# Editing a minibinder against a gammaproteobacterial Rep protein

The binder covers a surface of the Rep protein from Gammaproteobacteria where a helical stretch lies beside a β-sheet. Aromatic and aliphatic side chains make up much of this surface, with polar groups among them. All structures and binding effects described here come from computation, and none has been measured.

Target sequence: VRHCPICQWRFSLRWQAHFYHSLPRVAADYPDARWLFLTLTVRNCPITELGDTLTVMNAAFQRLKDRKEFRGVLGWVRTTEVTRGKDGSAHPHFHTLLMVSPSMLSGDGYVKHARWVELWRDCLRVE

Starting binder, 65 residues: MPFGLFIIRVTAEIIEALQEGNYKEAEKIFEKYKKEYDPDSDDSSIKDIFQGLYQLIKIFMKKNQ

Predicted complex (target, then binder):
């Protein structure tokens, strides 16, 4: 696929500027929306395996978007951060900001942070 | 790490404070990171990002008046 906005977001300040330009308008248009921040990680991996690890994480995120708990998400932006352990290993992170619909404030659609972590773990296991 | 790769994390910190009504904390976070990324830079993308965050803070403060 040519260009998912998230893939381009990793390295482009111009793309980020466009997002931040629209963000206040979106917040004003959806004053009851809630905003959630998720950091989704895996265990450190050798730097030589980082590409494969990111591929696994991307597939897991696609599965996460298909979960019923994701239905109330109105929009999201994801960035990738890779940090280095003291041993030179890679520790990839997905930093994801979610805007969720007001209907999720009524209870059953609300997903606590701990539940998001559990869902991520399930999505990584490829069942 | 590059400025653009972590700015979403900064945004989340600001929004979390705003959603709890902690407007002073949100402004403190904003000013801290703005100072670290000195506006003497000619990069208009960085200026646009911080302007967007500033306006976001104002939107939240306005709806709680």
């Amino acid at each position: 696929v040519r260009h998912c906005p998230i893939c381009q977001w990793r390295f482009s300040l111009r793309w980020q500027a466009h997002f931040y330009h629209s963000l206040p308008r979106v917040a004003a248009d959806y004053p009851d929306a809630r905003w959630l921040f998720l950091t989704l990680t895996v265990r450190n991996c050798p730097i030589t395996e980082l590409g494969d690890t990111l591929t696994v994480m991307n597939a897991a995120f696609q599965r996460l978007k298909d979960r019923k708990e994701f239905r109330g998400v109105l929009g999201w932006v994801r960035t990738t951060e890779v940090t280095r352990g003291k041993d030179g290993s890679a520790h990839p992170h997905f930093h994801t900001l979610l805007m969720v619909s007001p209907s999720m404030l009524s209870g059953d659609g609300y997903v606590k942070h701990a539940r998001w972590v559990e869902l991520w773990r399930d999505c990584l296991r490829v069942e | 790490m590059p400025f653009g790769l972590f700015i979403i994390r900064v945004t989340a910190e600001i929004i979390e404070a705003l959603q709890e009504g902690n407007y002073k904390e949100a402004e403190k976070i904003f000013e801290k990171y703005k100072k670290e990324y000195d506006p003497d830079s000619d990069d208009s993308s960085i200026k646009d990002i911080f302007q967007g965050l500033y306006q976001l803070i104002k939107i939240f403060m306005k709806k709680n008046q």

In the starting model, binder helix 1 runs past target Tyr20 and across the sheet at Trp35, Phe37 and Leu97. Binder helix 3 follows the target's helical stretch from Leu13 to Ala28 and reaches the loop at Pro31. Each step edits the current lead, the best design up to that point, and is compared with it.

## 1. Position 48

Changing aspartate 48 to isoleucine is predicted to strengthen binding. On helix 3, the aspartate only grazes target Ala17 and Tyr20, whereas isoleucine rests against Ala17 and His21. A nonpolar side chain probably suits that methyl group and ring better than a carboxylate, which is costly to remove from water. The edit is carried forward.

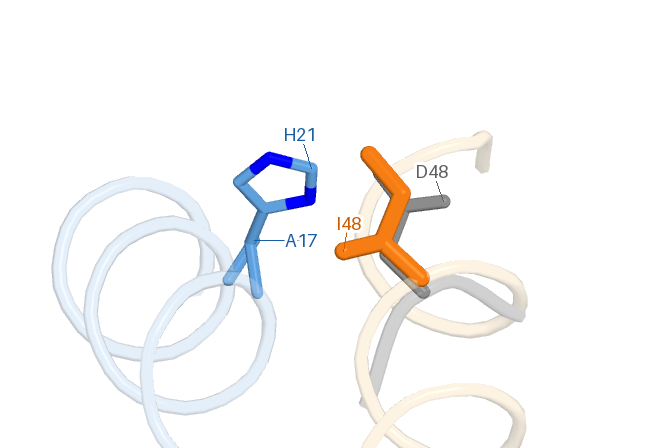
Aspartate 48 (gray) to isoleucine (orange), with target Ala17 and His21 in blue. These views use one predicted model apiece and draw its polar contacts as dashes; a bond that most other predictions lack is treated as absent in the text.

## 2. Positions 7, 48 and 63

Together, isoleucine 7 to tyrosine, isoleucine 48 to phenylalanine and lysine 63 to isoleucine leave computed binding about level. Binder Tyr7 preserves the backbone hydrogen bond to target Tyr20. Binder Phe48 gives up target Ala17 and His21, and Ile63 still touches target Pro31 but cannot hydrogen-bond to its backbone. Gains elsewhere, such as binder Phe3 against target Gln16, may offset the losses. The current lead stays.

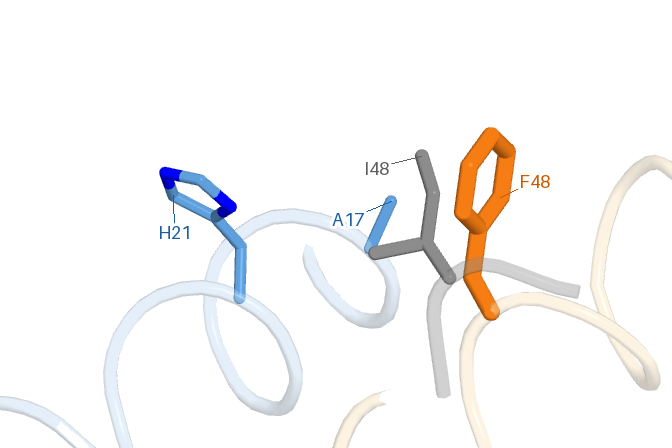
Isoleucine 48 to phenylalanine, with target Ala17 and His21.

## 3. Positions 8, 15 and 53

The variant with isoleucine 8 to tyrosine, isoleucine 15 to alanine and leucine 53 to isoleucine ranks far worse. In the current lead, binder Ile8 meets target Thr79 and Leu97, Ile15 meets target Trp35 and Leu97, and Leu53 meets target Tyr20. The variant cannot be placed reliably and is dropped. Crowding at position 8 or a cavity at 15 is plausible, but the effects cannot be separated.

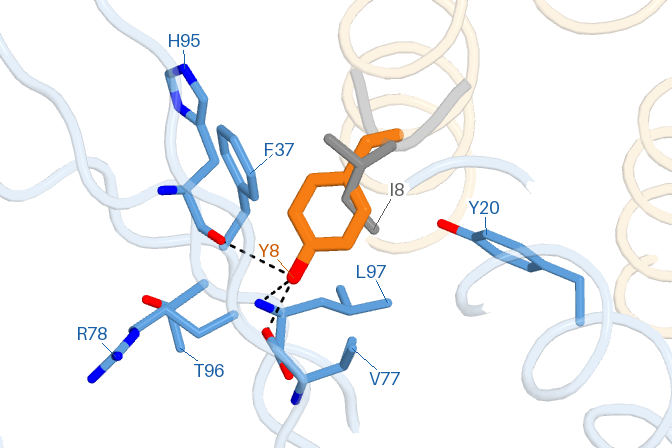
Isoleucine 8 to tyrosine, with target residues including Tyr20, Phe37, Val77 and Leu97.

## 4. Position 8

Isoleucine 8 to leucine ranks about the same as the current lead. Leucine retains target Thr79 and Leu97 and also reaches Phe37 and His95, while binder Ile15 loses touch with target Leu97. Moving the side chain's branch point seems to redistribute packing over the sheet without a net gain, and the edit is not adopted at this step.

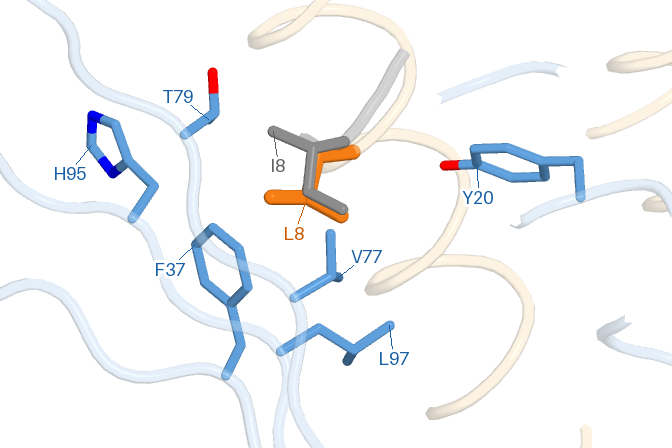
Isoleucine 8 to leucine, with target residues including Phe37, Thr79, His95 and Leu97.

## 5. Position 55

Computed binding holds roughly steady with glutamine 55 to glutamate. Both side chains lie against target Pro24, and binder Ile8 picks up target Tyr20. The proline contact probably relies on the methylene groups that glutamine and glutamate share, so the charge matters little. The current lead is unchanged.

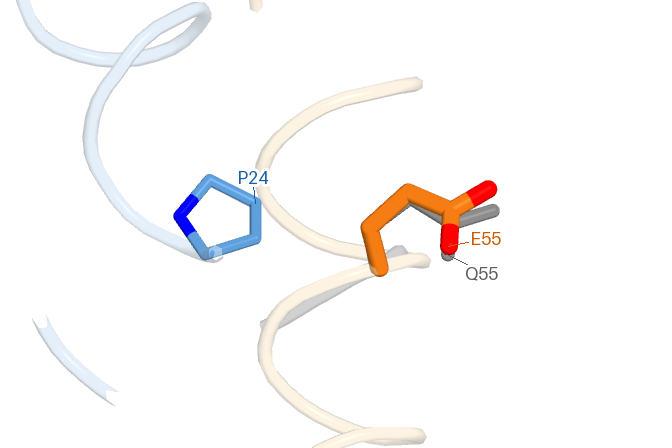
Glutamine 55 to glutamate, beside target Pro24.

## 6. Position 11

Threonine 11 to glutamine is predicted to weaken binding greatly. The threonine, on helix 1, both lies against target Tyr20 and hydrogen-bonds to it; with glutamine, no dependable binding arrangement emerges. Glutamine can also form hydrogen bonds, so the likely problem is its greater length and flexibility. Threonine stays.

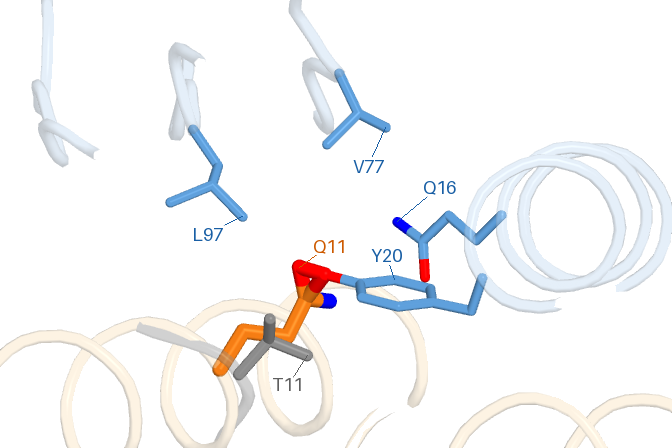
Threonine 11 to glutamine, with target Gln16, Tyr20, Val77 and Leu97.

## 7. Positions 12, 43 and 56

Computed binding goes down sharply with alanine 12 to arginine, aspartate 43 to isoleucine and leucine 56 to isoleucine. Local contacts change little: binder residue 12 still meets target Phe37, loop residue 43 still skims target Leu13, and residue 56 adds target Pro24 to Leu23. However, binder Gln19 loses its hydrogen bonds to target Arg34 and the Trp35 backbone. That may explain the drop, though it cannot be traced to one edit. None is kept.

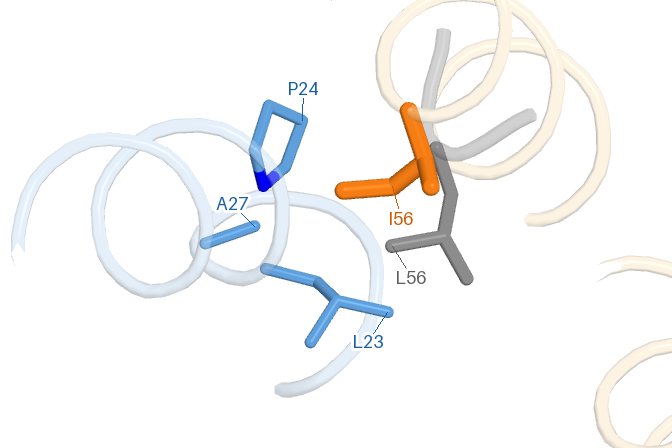
Leucine 56 to isoleucine, with target Leu23, Pro24 and Ala27.

## 8. Position 11

With threonine 11 to phenylalanine, the design ranks far worse. The ring touches target Tyr20, Leu23, Trp35 and Leu97, but the hydrogen bond to Tyr20 is gone. Binder Ile15 also loses target Leu97, and binder Gln19 loses its bond to target Arg34. Broader nonpolar contact apparently cannot replace a small, well-placed hydroxyl-bearing residue, and the edit is discarded.

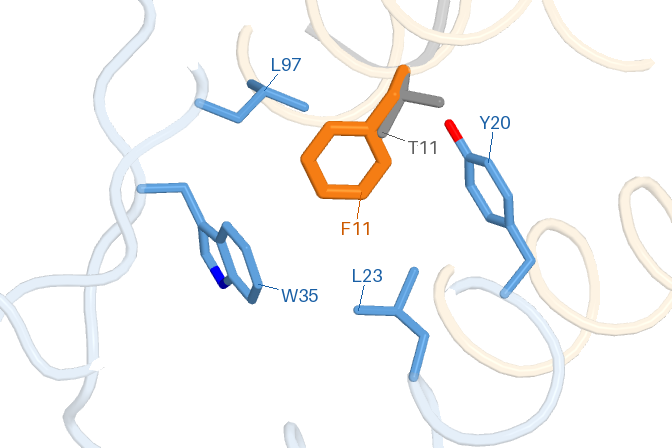
Threonine 11 to phenylalanine, with target Tyr20, Leu23, Trp35 and Leu97.

## 9. Positions 5, 11 and 46

Combining leucine 5 to arginine, threonine 11 to isoleucine and isoleucine 46 to leucine is predicted to weaken binding severely. Beforehand, binder Leu5 touches target Glu81 and binder Ile46 has no consistent target partner; afterwards, the binder's placement is uncertain. Isoleucine lacks the hydroxyl that bonds to target Tyr20, which fits the earlier losses at position 11, although the other edits may contribute. The current lead stands.

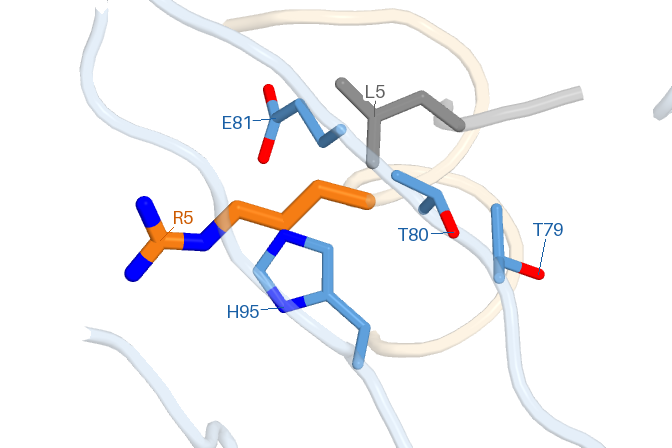
Leucine 5 to arginine, with target Thr79, Thr80, Glu81 and His95.

## 10. Positions 9, 19 and 59

Arginine 9 to methionine, glutamine 19 to phenylalanine and isoleucine 59 to methionine together rank far worse. In the current lead, binder Arg9 brushes target His95, Gln19 hydrogen-bonds to target Arg34 and the Trp35 backbone, and Ile59 covers target Pro24, Ala27 and Ala28. Phenylalanine cannot make glutamine's bonds, which is one possible cause, but the model is too uncertain to show new contacts. The set is dropped.

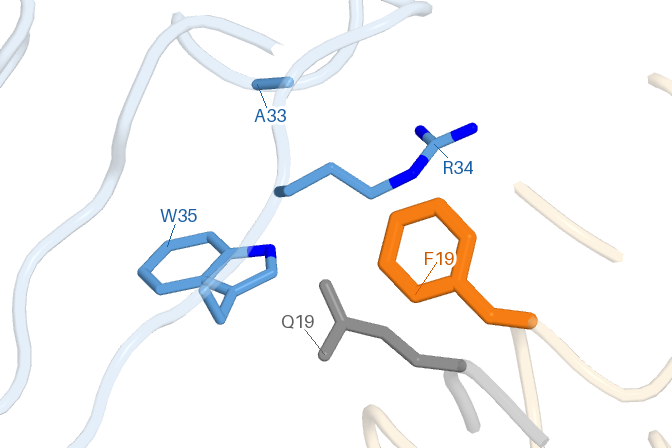
Glutamine 19 to phenylalanine, with target Ala33, Arg34 and Trp35.

## 11. Positions 3, 49 and 63

After phenylalanine 3 to valine, isoleucine 49 to threonine and lysine 63 to glutamate, computed binding goes down steeply. The original residues contact target Leu13, the Gln16, Ala17 and Tyr20 patch, and Pro31, respectively. The variant has no trustworthy pose and is not kept. It offers less nonpolar surface and removes a hydrogen-bond donor for the target's Pro31 backbone, and either loss could matter.

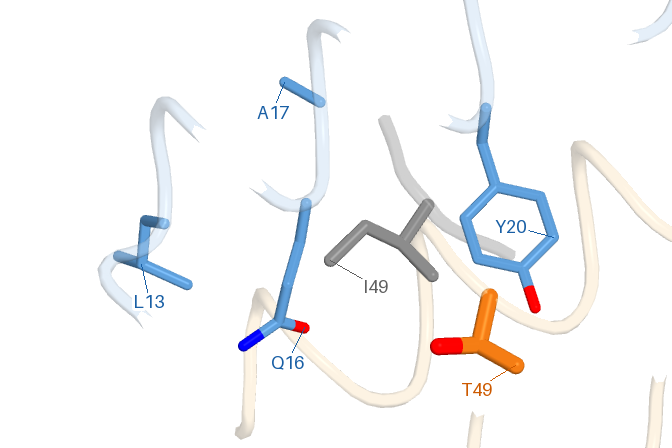
Isoleucine 49 to threonine, with target Leu13, Gln16, Ala17 and Tyr20.

## 12. Position 8

Isoleucine 8 to methionine is predicted to weaken binding. Methionine keeps target Leu97 but trades Thr79 for Val77 and Thr96. Since leucine is tolerated here, this part of the sheet may prefer a compact, branched side chain to a longer, flexible one. The edit is set aside.

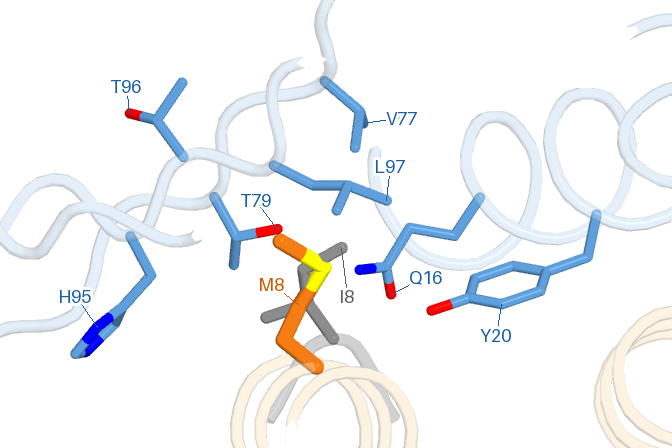
Isoleucine 8 to methionine, with target residues including Val77, Thr79, Thr96 and Leu97.

## 13. Positions 43, 52 and 56

The design carrying aspartate 43 to methionine, glycine 52 to arginine and leucine 56 to histidine ranks far worse. Originally, binder Asp43 lightly touches target Leu13, Gly52 skims target Tyr20 and Pro24, and Leu56 rests on target Leu23. The new contacts cannot be assigned with confidence. Arginine may not fit where glycine faces the target helix, and histidine may be too polar for its leucine partner. No edit is retained.

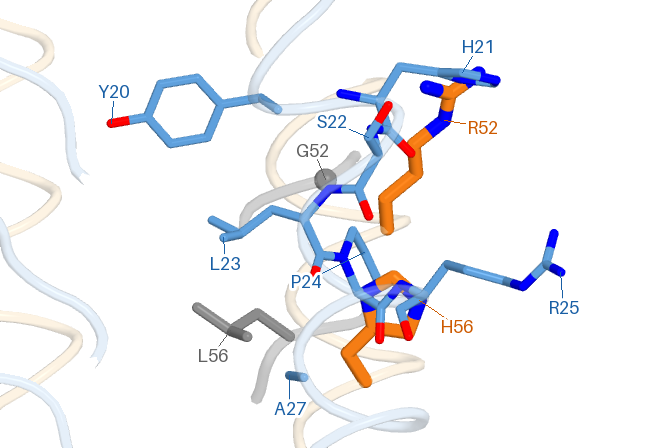
Leucine 56 to histidine and glycine 52 to arginine, overlaid on the current lead's pose, with target residues including Tyr20, Leu23 and Pro24.

## 14. Position 5

Computed binding goes up with leucine 5 to proline. Proline keeps the contact with target Glu81 and adds Thr79. Elsewhere, binder Met1, Ile8 and Arg9 gain contacts with target Glu81, Tyr20 and Phe37, respectively. Proline is often tolerated in a helix's first turn, and its rigidity may help seat the start of helix 1 against the sheet. This variant becomes the current lead.

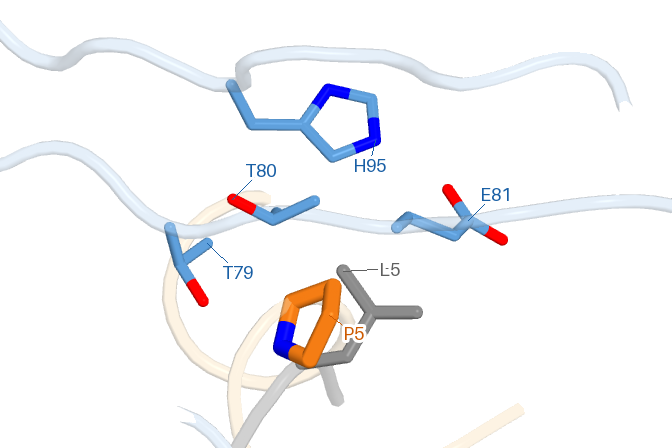
Leucine 5 to proline, with target Thr79, Thr80, Glu81 and His95.

## 15. Positions 8, 55 and 59

Isoleucine 8 to leucine, glutamine 55 to glutamate and isoleucine 59 to valine are jointly predicted to strengthen binding. Binder Leu8 leaves target Tyr20, keeps Val77 and Thr79, and adds Phe37, His95 and Leu97. Binder Glu55 stays on target Pro24, and Val59 stays on target Pro24, Ala27 and Ala28. Binder Gly4 loses its backbone bond to target Gln16, and binder Pro5 loses target Thr79.

The first two edits are individually neutral on an earlier lead, but valine is not tested alone, so the gain could come from valine, the combination, or an interplay with binder Pro5. All three are carried forward.

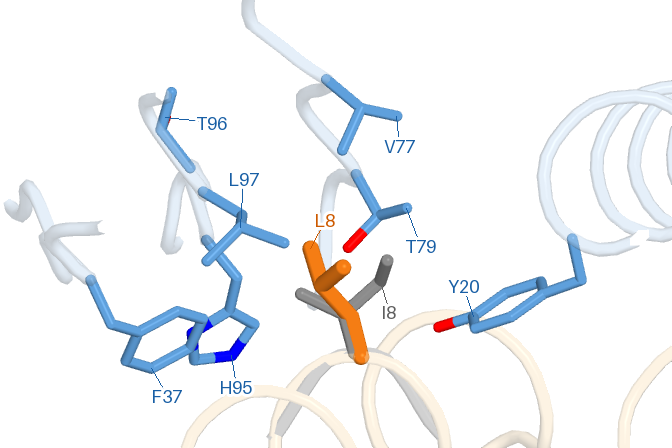
Isoleucine 8 to leucine, with target residues including Phe37, Val77, Thr79, His95 and Leu97.

## 16. Position 45

Serine 45 to aspartate makes little difference to computed binding. Aspartate keeps the contact with target Leu13 and extends to Ala17. Neither nonpolar side chain offers the carboxylate a partner, which may be why the extra reach brings no benefit. Serine remains.

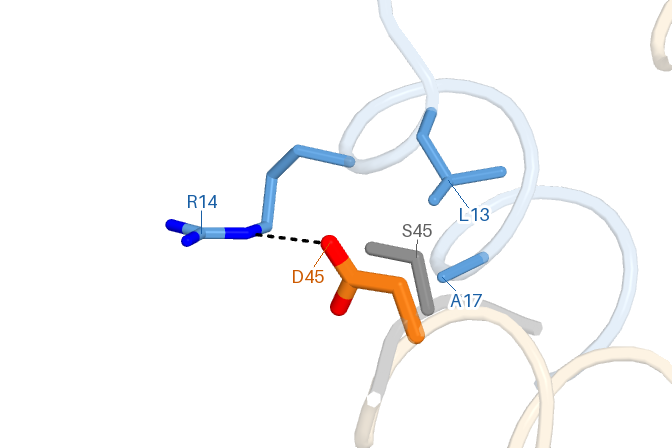
Serine 45 to aspartate, with target Leu13, Arg14 and Ala17.

## 17. Positions 8, 48 and 60

Leucine 8 to alanine, isoleucine 48 to glutamine and phenylalanine 60 to isoleucine send computed binding far down. Binder Ala8 keeps target Phe37 and His95 but no longer reaches Val77, Thr79 or Leu97. Binder Gln48 keeps target Ala17 but loses His21, and residue 60 loses its faint contact with target Ala27 and Trp35. Thinner nonpolar packing along both helices is a likely cause, and the set is rejected.

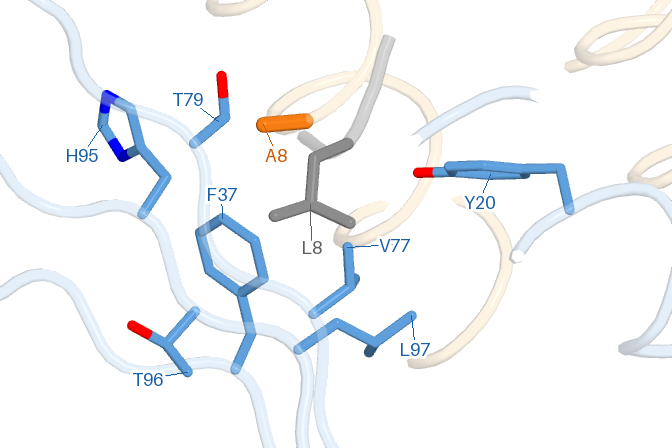
Leucine 8 to alanine, with target residues including Phe37, Val77, Thr79, His95 and Leu97.

## 18. Position 59

Valine 59 to leucine ranks far worse. Leucine retains target Ala27 and Ala28 but loses Pro24. Binder Gln19 loses both its packing and its hydrogen bond with target Trp35, and binder Lys63 no longer lies against target Pro31, although binder Gly4 regains its bond to target Gln16. Valine and isoleucine both branch at the β-carbon; leucine branches farther out and may push this end of the binder away. Valine stays.

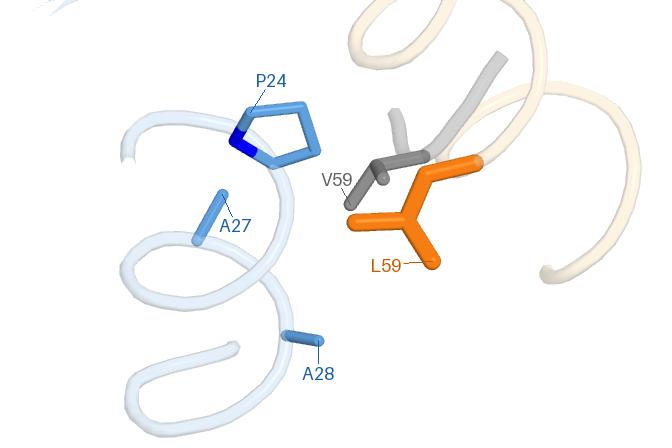
Valine 59 to leucine, with target Pro24, Ala27 and Ala28.

## The resulting design

The best design is the lead from step 15, which ranks far better than the start and has a confidently predicted interface. It carries leucine 5 to proline, isoleucine 8 to leucine, aspartate 48 to isoleucine, glutamine 55 to glutamate and isoleucine 59 to valine.

Final sequence: MPFGPFILRVTAEIIEALQEGNYKEAEKIFEKYKKEYDPDSDDSSIKIIFQGLYELIKVFMKKNQ

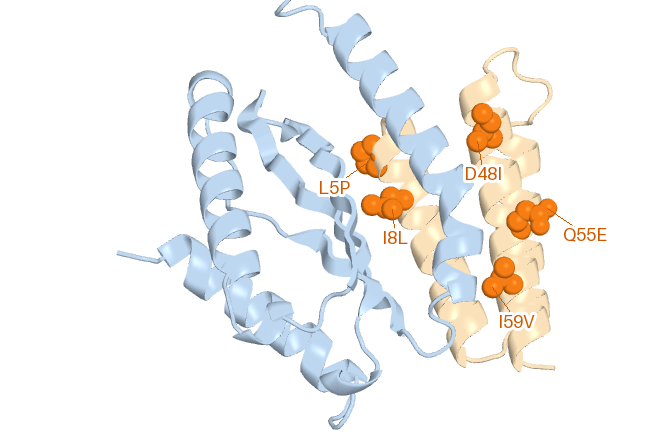
The whole final complex, with the target in pale blue, the binder in pale orange and side chains that differ from the start as orange spheres.

## What this target wants from a binder

The predictions favor a closely fitted, mostly nonpolar face with well-placed hydrogen bonds. Target Tyr20 is central: binder Ile7, Thr11, Ile49 and Leu53 surround it, with hydrogen bonds from Thr11 and the backbone of residue 7. Along helix 1, the models favor proline at 5, leucine or isoleucine at 8 against the sheet, and threonine at 11. They also support keeping binder Ile15 and Gln19 against target Trp35, though those positions are edited only in combinations.

Along helix 3, the predictions favor isoleucine over aspartate at 48, facing target Ala17 and His21, and a β-branched valine or isoleucine at 59, facing target Pro24, Ala27 and Ala28. Binder Leu56 and Lys63 complete this face, while positions 45 and 55 tolerate a negative charge.

The predictions argue against larger side chains at 11, methionine at 8 and leucine at 59. Less directly, they discourage trimming the nonpolar contact residues or adding bulk at binder Ala12 and Gly52. Across this surface, they favor side chains that preserve their neighbors' packing and hydrogen bonds over ones that merely touch more of the target.